# Side-chain preferences of a minibinder against an MD-2-related lipid-recognition protein

A loop methionine, flanked in sequence by a phenylalanine and a tyrosine, marks the site studied here on an MD-2-related lipid-recognition domain-containing protein from Calyptratae. A proline-rich loop and a helix bearing both hydrophobic and polar side chains make up most of the remaining surface.

Target sequence: MLPSNFRILLIFTIVCAEFFGNEAKIIKFTKLECKDYDKSFIQFKQCQLKAVGRNRIALQLHGDLKKNIDEELTINAELFRKSHDFRPFMYNDTMEFCSFVRNPNRYMFWKILVQDMIQFTNINHTCPYENEIIIKDLILEENMFKTLPFPGNDYMVHVKAILQNEIKAELKVYVVLIE

Starting minibinder, 68 residues: NSEEEMKEKIKDALFPIAYPTFRALLALLYILRNNKDLSEEERKKVKEEIEKTQAELRKLFAQIDALD

Predicted starting complex, target first:
């Protein structure tokens, strides 16, 4: 039988951990830009944000693949934070796409950052990818990012798709974090 | 202006600390979420290190924001 003081301390510790780790934040998309530099590789059929409720913005992306992804496609992502203008902030990383979908554990930072978003995409199997890349109804939720202690601000993620050392397509995904 | 120059020097010192601290946080989060072999004691220690790292990052970001 545990003493009552120990039970009170244990409850207090649990409550503090939840409060500290579960602070409420509003996170939502504010702008989306897509560029298909090489239309013989991909063409964006859809690149839009839709308001679906109060502070609920759904990202819709449909890339029409004109060539299969069965080669070493490289993805670079860089995070920016707004001060006077957008400047690099905390994260810039590159992964080989087909290697990632074959074994995400090879890219642990990529895995931990995207794993809550994958369910809204057709990026759910190994290469090759044919016909299309889709993100459907992606809405950012606090629980996806609650463990990252970023201050409230405007952020932008700049994503580049690179094949044969040339940028074939890019996305600029703008997000606001409200504390 | 020497106040603005001092603020930029302080920021230049804070970001090199913040970058590896953020990478450490990502590594700890990966271990906690994706390592199925962690014992209960190891999970507790990883959670403690995550909380310490989060606190350090919050402090660094607050200091940076105060200089903007």
């Amino acid at each position: 039988m545990l003493p009552s003081n120990f039970r009170i301390l244990l409850i207090f510790t649990i409550v503090c951990a939840e409060f500290f780790g579960n602070e409420a934040k509003i996170i939502k998309f504010t702008k989306l830009e897509c560029k298909d530099y090489d239309k013989s590789f991909i063409q964006f059929k859809q690149c839009q944000l839709k308001a679906v409720g109060r502070n609920r913005i759904a990202l819709q992306l449909h890339g029409d693949l004109k060539k299969n992804i069965d080669e070493e496609l490289t993805i670079n992502a860089e995070l920016f934070r707004k001060s006077h203008d957008f400047r690099p902030f905390m994260y810039n990383d590159t992964m080989e796409f087909c290697s990632f979908v074959r074994n995400p554990n090879r890219y642990m930072f990529w895995k931990i950052l995207v794993q809550d978003m994958i369910q809204f995409t057709n990026i759910n199997h190994t290469c090759p990818y044919e016909n299309e890349i889709i993100i459907k109804d992606l809405i950012l939720e606090e629980n996806m990012f609650k463990t990252l202690p970023f201050p409230g601000n405007d952020y932008m993620v700049h994503v580049k798709a690179i094949l044969q050392n040339e940028i074939k397509a890019e996305l600029k995904v703008y997000v606001v974090l409200i504390e | 202006n020497s106040e603005e120059e001092m603020k930029e020097k302080i920021k230049d010192a804070l970001f090199p600390i913040a970058y590896p601290t953020f990478r450490a946080l990502l590594a700890l989060l990966y271990i906690l979420r994706n390592n199925k072999d962690l014992s209960e004691e190891e999970r507790k220690k990883v959670k403690e290190e995550i909380e310490k790292t989060q606190a350090e990052l919050r402090k660094l970001f607050a200091q940076i924001d105060a200089l903007d």

The methionine is target M90. The binder's first helix runs from M90 to the target helix at M108–D116, while its second lies along the T147–P151 loop. All structures are computed, and each mutation's effect is deduced from how a model rates the predicted interface, with nothing measured. Mutations are always in the binder, and each candidate is built on and compared with the incumbent, the best design so far.

(1) F15K/Y30T/R33S ranks far lower than the starting design. In the binder's first helix, F15 rests on target F89 and M90, Y30 hydrogen-bonds to target N105 and lies against M108, and R33 forms a salt bridge with target D116. The lysine finds no stable partner, and the short threonine and serine only graze the target helix. Weakening both ends of the interface probably explains the drop, although no single mutation can be blamed.

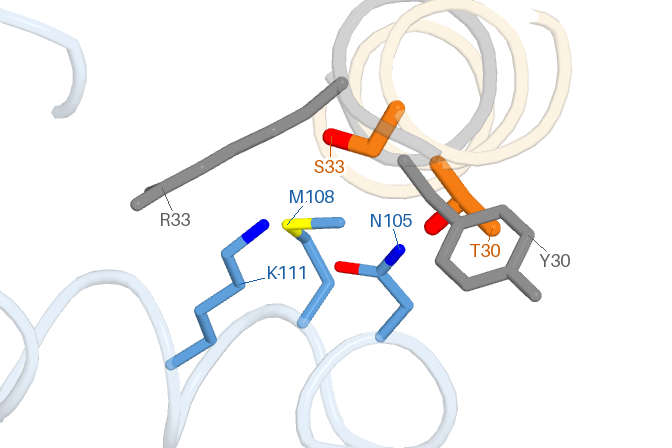
R33S and Y30T near target N105, M108 and K111, with the old binder laid onto the new pose, old side chains gray, new ones orange and target residues blue. Only one of the repeated predictions is pictured each time, with dashes for its possible hydrogen bonds; some don't hold up in repeat predictions, and the text doesn't count them.

(2) Y30F ranks level with the starting design, which remains the incumbent. Removing the hydroxyl ends the hydrogen bond to target N105, but the ring still lies against N105 and M108 and also reaches K111. That bond appears dispensable while the ring stays.

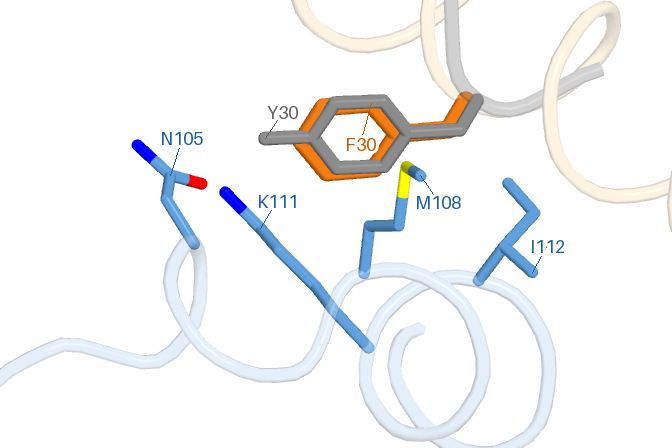
Y30F beside target N105, M108, K111 and I112.

(3) R23M/L29M/N34Y is predicted to bind more tightly and becomes the incumbent. Binder M23 keeps the arginine's contact with target F109 and adds Y91, while M29 extends the leucine's contacts with target I112 and T147 to L148. Binder Y34 still lies against target K111, but hydrogen-bonds to Q115 instead of that lysine. Flexible, nonpolar methionines plausibly suit these hydrophobic surfaces, though the gain belongs to the mutations as a set.

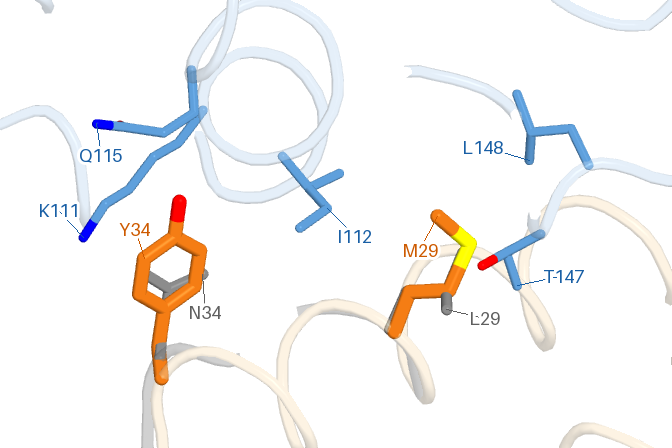
L29M and N34Y with target K111, I112, Q115, T147 and L148.

(4) Y34D is predicted to destabilize the complex severely. The tyrosine it removes engages target K111 and Q115, and the candidate cannot be placed reliably, so its contacts are unknown. Because the starting design accommodates a similarly sized asparagine, the negative charge may matter beyond the loss of the ring, despite the nearby lysine.

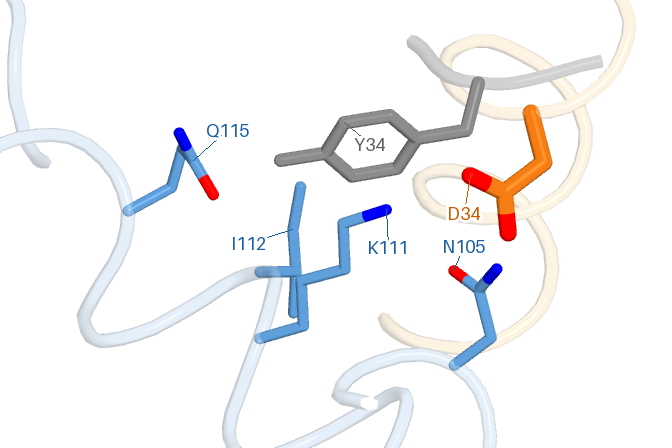
Y34D laid onto the earlier design's pose, near target N105, K111, I112 and Q115.

(5) M29E/Y34D/D68G underperforms in silico by a wide margin. It puts a charge where the methionine meets target I112 and L148, and removes the terminal aspartate that pairs with target R81. No dependable binding geometry emerges. Since Y34D alone causes a large loss, the other mutations cannot be judged here.

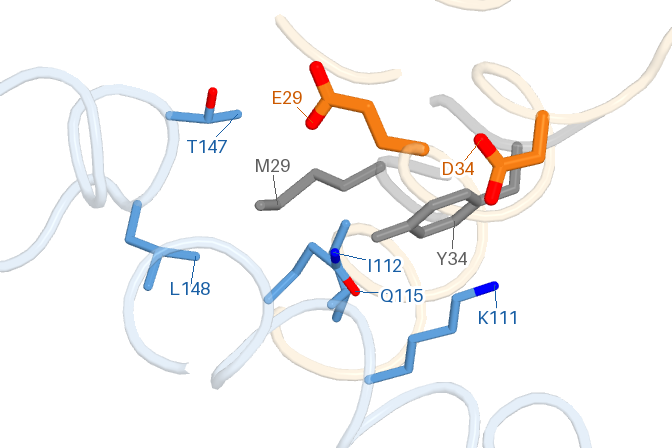
M29E and Y34D superimposed on the earlier design's pose, with target K111, I112, Q115, T147 and L148.

(6) Y34R/L57I/F61N ranks far below the incumbent. In the binder's second helix, F61 bridges target F89 and M90 and the P149–P151 stretch, and L57 also touches P149. A small, polar asparagine is unlikely to fill that hydrophobic space, and an arginine at position 34 might repel target K111. Both explanations are tentative, because the candidate's placement is uncertain.

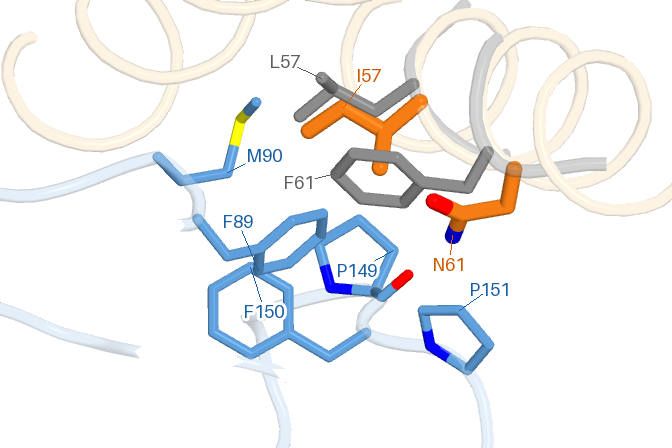
F61N and L57I laid onto the earlier design's pose, among target F89, M90, P149, F150 and P151.

(7) F15L leaves predicted binding essentially unchanged and is not kept. Leucine lies against target M90 as the phenylalanine does, and a salt bridge appears between binder E8 and target R87. A nonpolar side chain seems sufficient here, even without a ring.

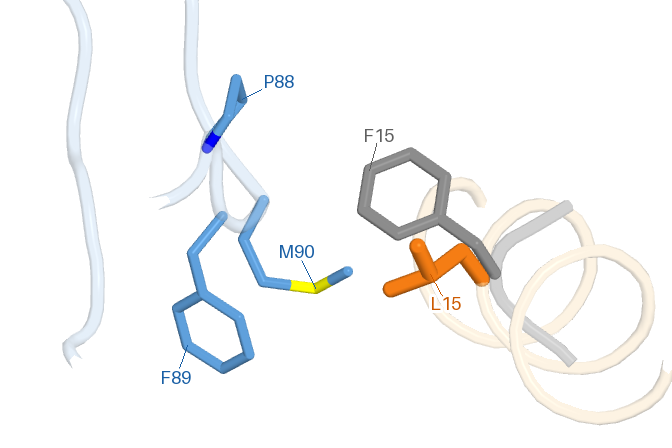
F15L next to target P88, F89 and M90.

(8) F61W performs on a par with the incumbent in silico, so F61 stays. Tryptophan meets the same residues in both target loops. Elsewhere, binder Q54 gains contact with target P149, and binder D68 loses its salt bridge to target R81. The site apparently has room for a larger ring but draws no net benefit from it.

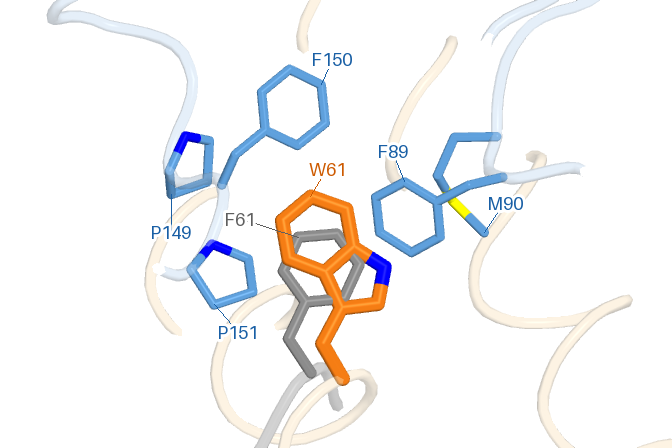
F61W among target F89, M90, P149, F150 and P151.

(9) F22R/Y34W/D65I is predicted to bind much more weakly. Binder F22 sits among target M90, Y91 and F150, where burying an arginine would probably be costly. The other mutations remove the groups that hydrogen-bond to target Q115 and pair with target R81. With no trustworthy model of the new complex, these possible causes cannot be separated.

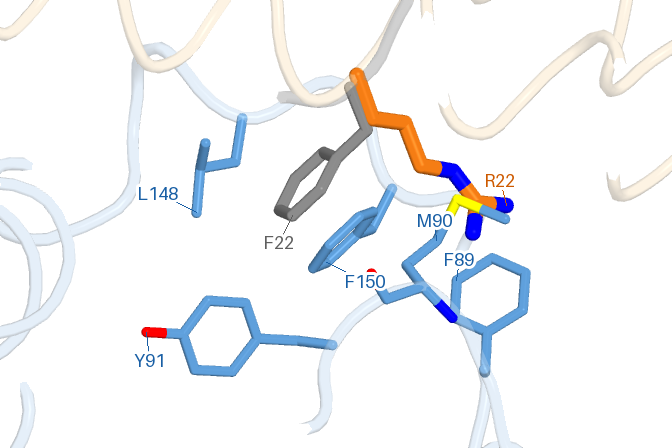
F22R superimposed on the earlier design's pose, with target F89, M90, Y91, L148 and F150.

(10) Y19T outperforms the incumbent in silico and replaces it. The tyrosine, in the first helix, lies against target M90, whereas threonine hardly reaches it. Contacts form elsewhere: binder E8 pairs with target R87, and binder L26 and Y34 settle against target I112 and Q115, respectively. A smaller side chain may let the helix seat better. The salt bridge alone is a doubtful explanation, since it also appears in candidate 7 without benefit.

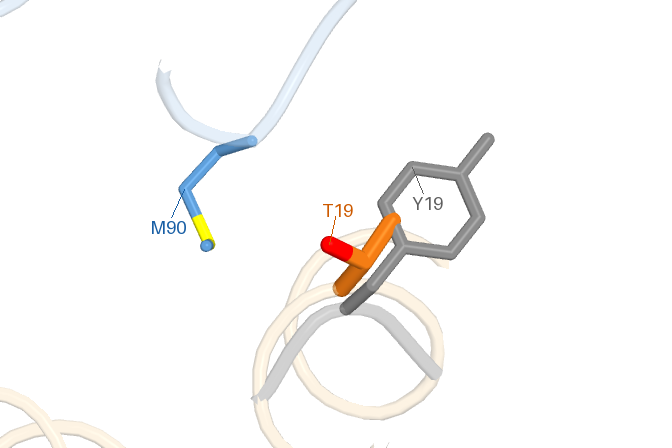
Y19T beside target M90.

(11) Y30F, now on the new incumbent, makes no appreciable difference to the ranking and is not adopted. The hydrogen bond to target N105 again disappears while the ring stays against N105, M108 and K111, supporting the view that the hydroxyl adds little.

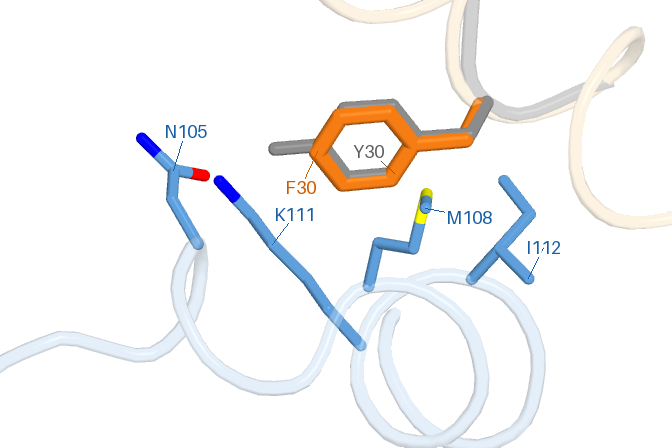
Y30F with target N105, M108, K111 and I112.

(12) F15K/A27G/Y30F ranks lower than the incumbent. Binder F15, which now rests on target F89, gives way to a lysine that only brushes target P88. Position 27 has marginal contact before and after, and F30 keeps the ring's packing. As Y30F alone is neutral, suspicion falls on the lost hydrophobic contact at position 15 or on glycine's tendency to loosen a helix.

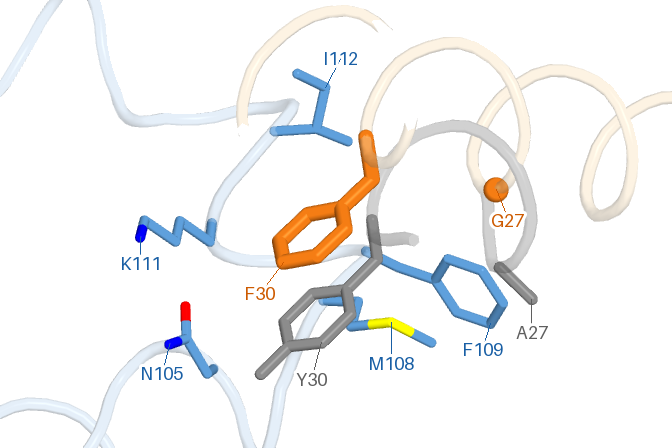
Y30F and A27G near target N105, M108, F109, K111 and I112.

(13) M29Q/Y30F/D65Q is predicted neither to stabilize nor to destabilize the complex, and the incumbent stands. Binder Q29 loses target L148 but keeps I112 and hydrogen-bonds to the side chain and backbone of T147. Binder Q65 still touches target P151 without bridging to R81, and the hydrogen bonds from positions 30 and 34 lapse. The new bonds to T147 may offset these losses, as may the easing of a like-charge approach between binder K11 and target R87.

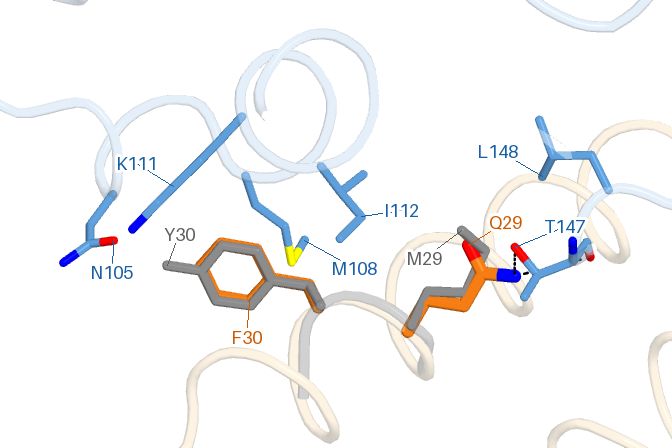
Y30F and M29Q with target N105, M108, K111, I112, T147 and L148.

(14) A27G ranks about even with the incumbent and is not carried forward. Alanine skims target M108 and F109, and glycine skims only F109. With A27G and Y30F each neutral alone, F15K becomes the likeliest cause of the loss in candidate 12, although a combined effect remains possible.

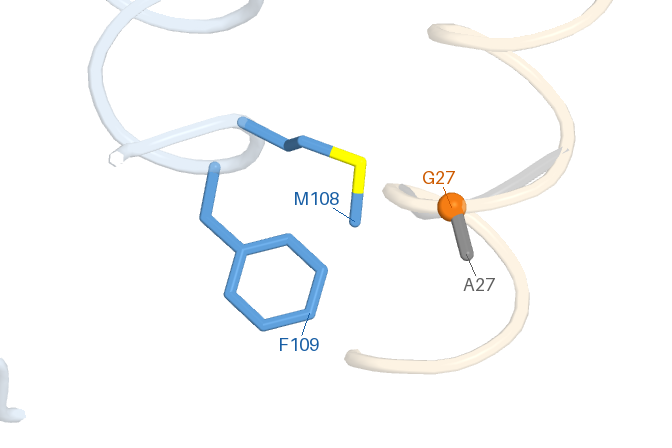
A27G near target M108 and F109.

(15) A55Q is predicted to weaken binding. Neither side chain at this second-helix position makes lasting contact with the target, and the only change at the interface is an added contact between binder Q54 and target P149. The contacts do not explain the loss.

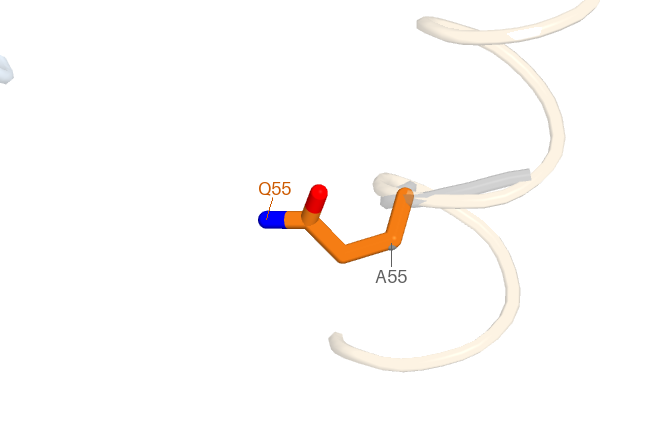
A55Q, with no target residue close enough to be drawn.

(16) Y30F/Q54R/F61I underperforms the incumbent in silico. Binder F30 stays against the target helix, and R54 preserves the hydrogen bond to the backbone of target T147. Binder I61 keeps most of the phenylalanine's partners but loses target P149; meanwhile, binder L57 reaches target M90 and D68 parts from target R81. A branched side chain may span the two loops less well than a ring, but Q54R could also contribute.

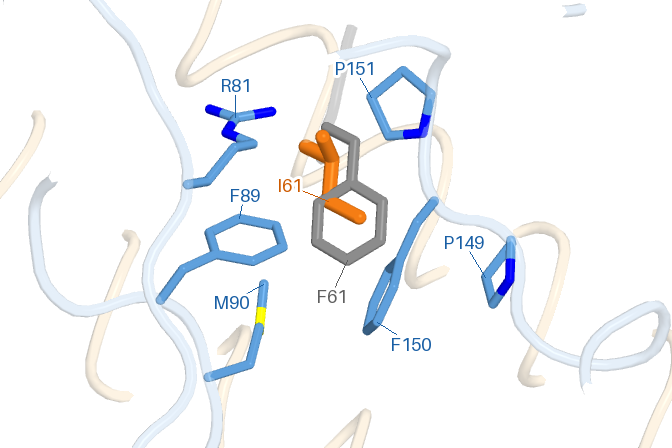
F61I with target R81, F89, M90, P149, F150 and P151.

The best design overall is candidate 10, which carries Y19T/R23M/L29M/N34Y. It ranks far higher than the starting design, and its interface is predicted with confidence.

Final sequence: NSEEEMKEKIKDALFPIATPTFMALLALMYILRYNKDLSEEERKKVKEEIEKTQAELRKLFAQIDALD

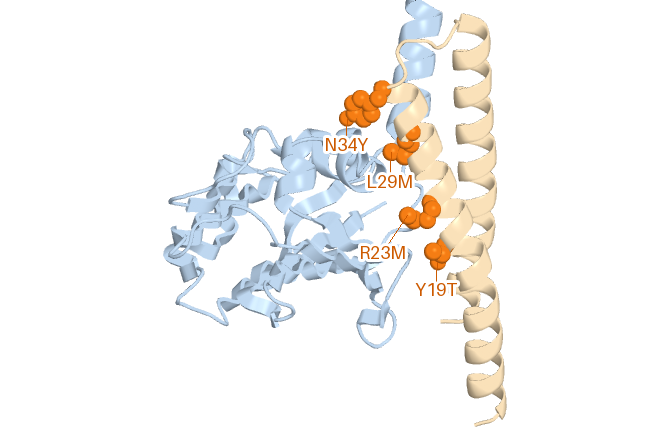
The whole final complex, with the target pale blue, the binder pale orange and the side chains that differ from the start as orange spheres.

The predictions favor a broad hydrophobic face on the binder. F22 and L26 cover the target surface around Y91, and position 61 spans the M90 and P149 loops, where phenylalanine and tryptophan serve about equally. Position 15 suits phenylalanine or leucine, while position 19 does better with a small threonine than with tyrosine. Along the target helix, the favored arrangement is an aromatic ring at position 30, hydroxyl optional, together with the jointly introduced M23, M29 and Y34; glutamine also appears tolerable at 29, where it can bond to target T147. Around this core, binder R33 pairs with target D116, Q54 bonds to the T147 backbone, and acidic residues face target R81 and R87, though the individual value of these polar links is untested.

The predictions argue most directly against aspartate at position 34 and, less strongly and for unclear reasons, glutamine at 55. On the evidence of combined mutations, they also discourage lysine at 15, arginine at 22, shortening positions 30 and 33 together, and giving up the aromatic ring at 61.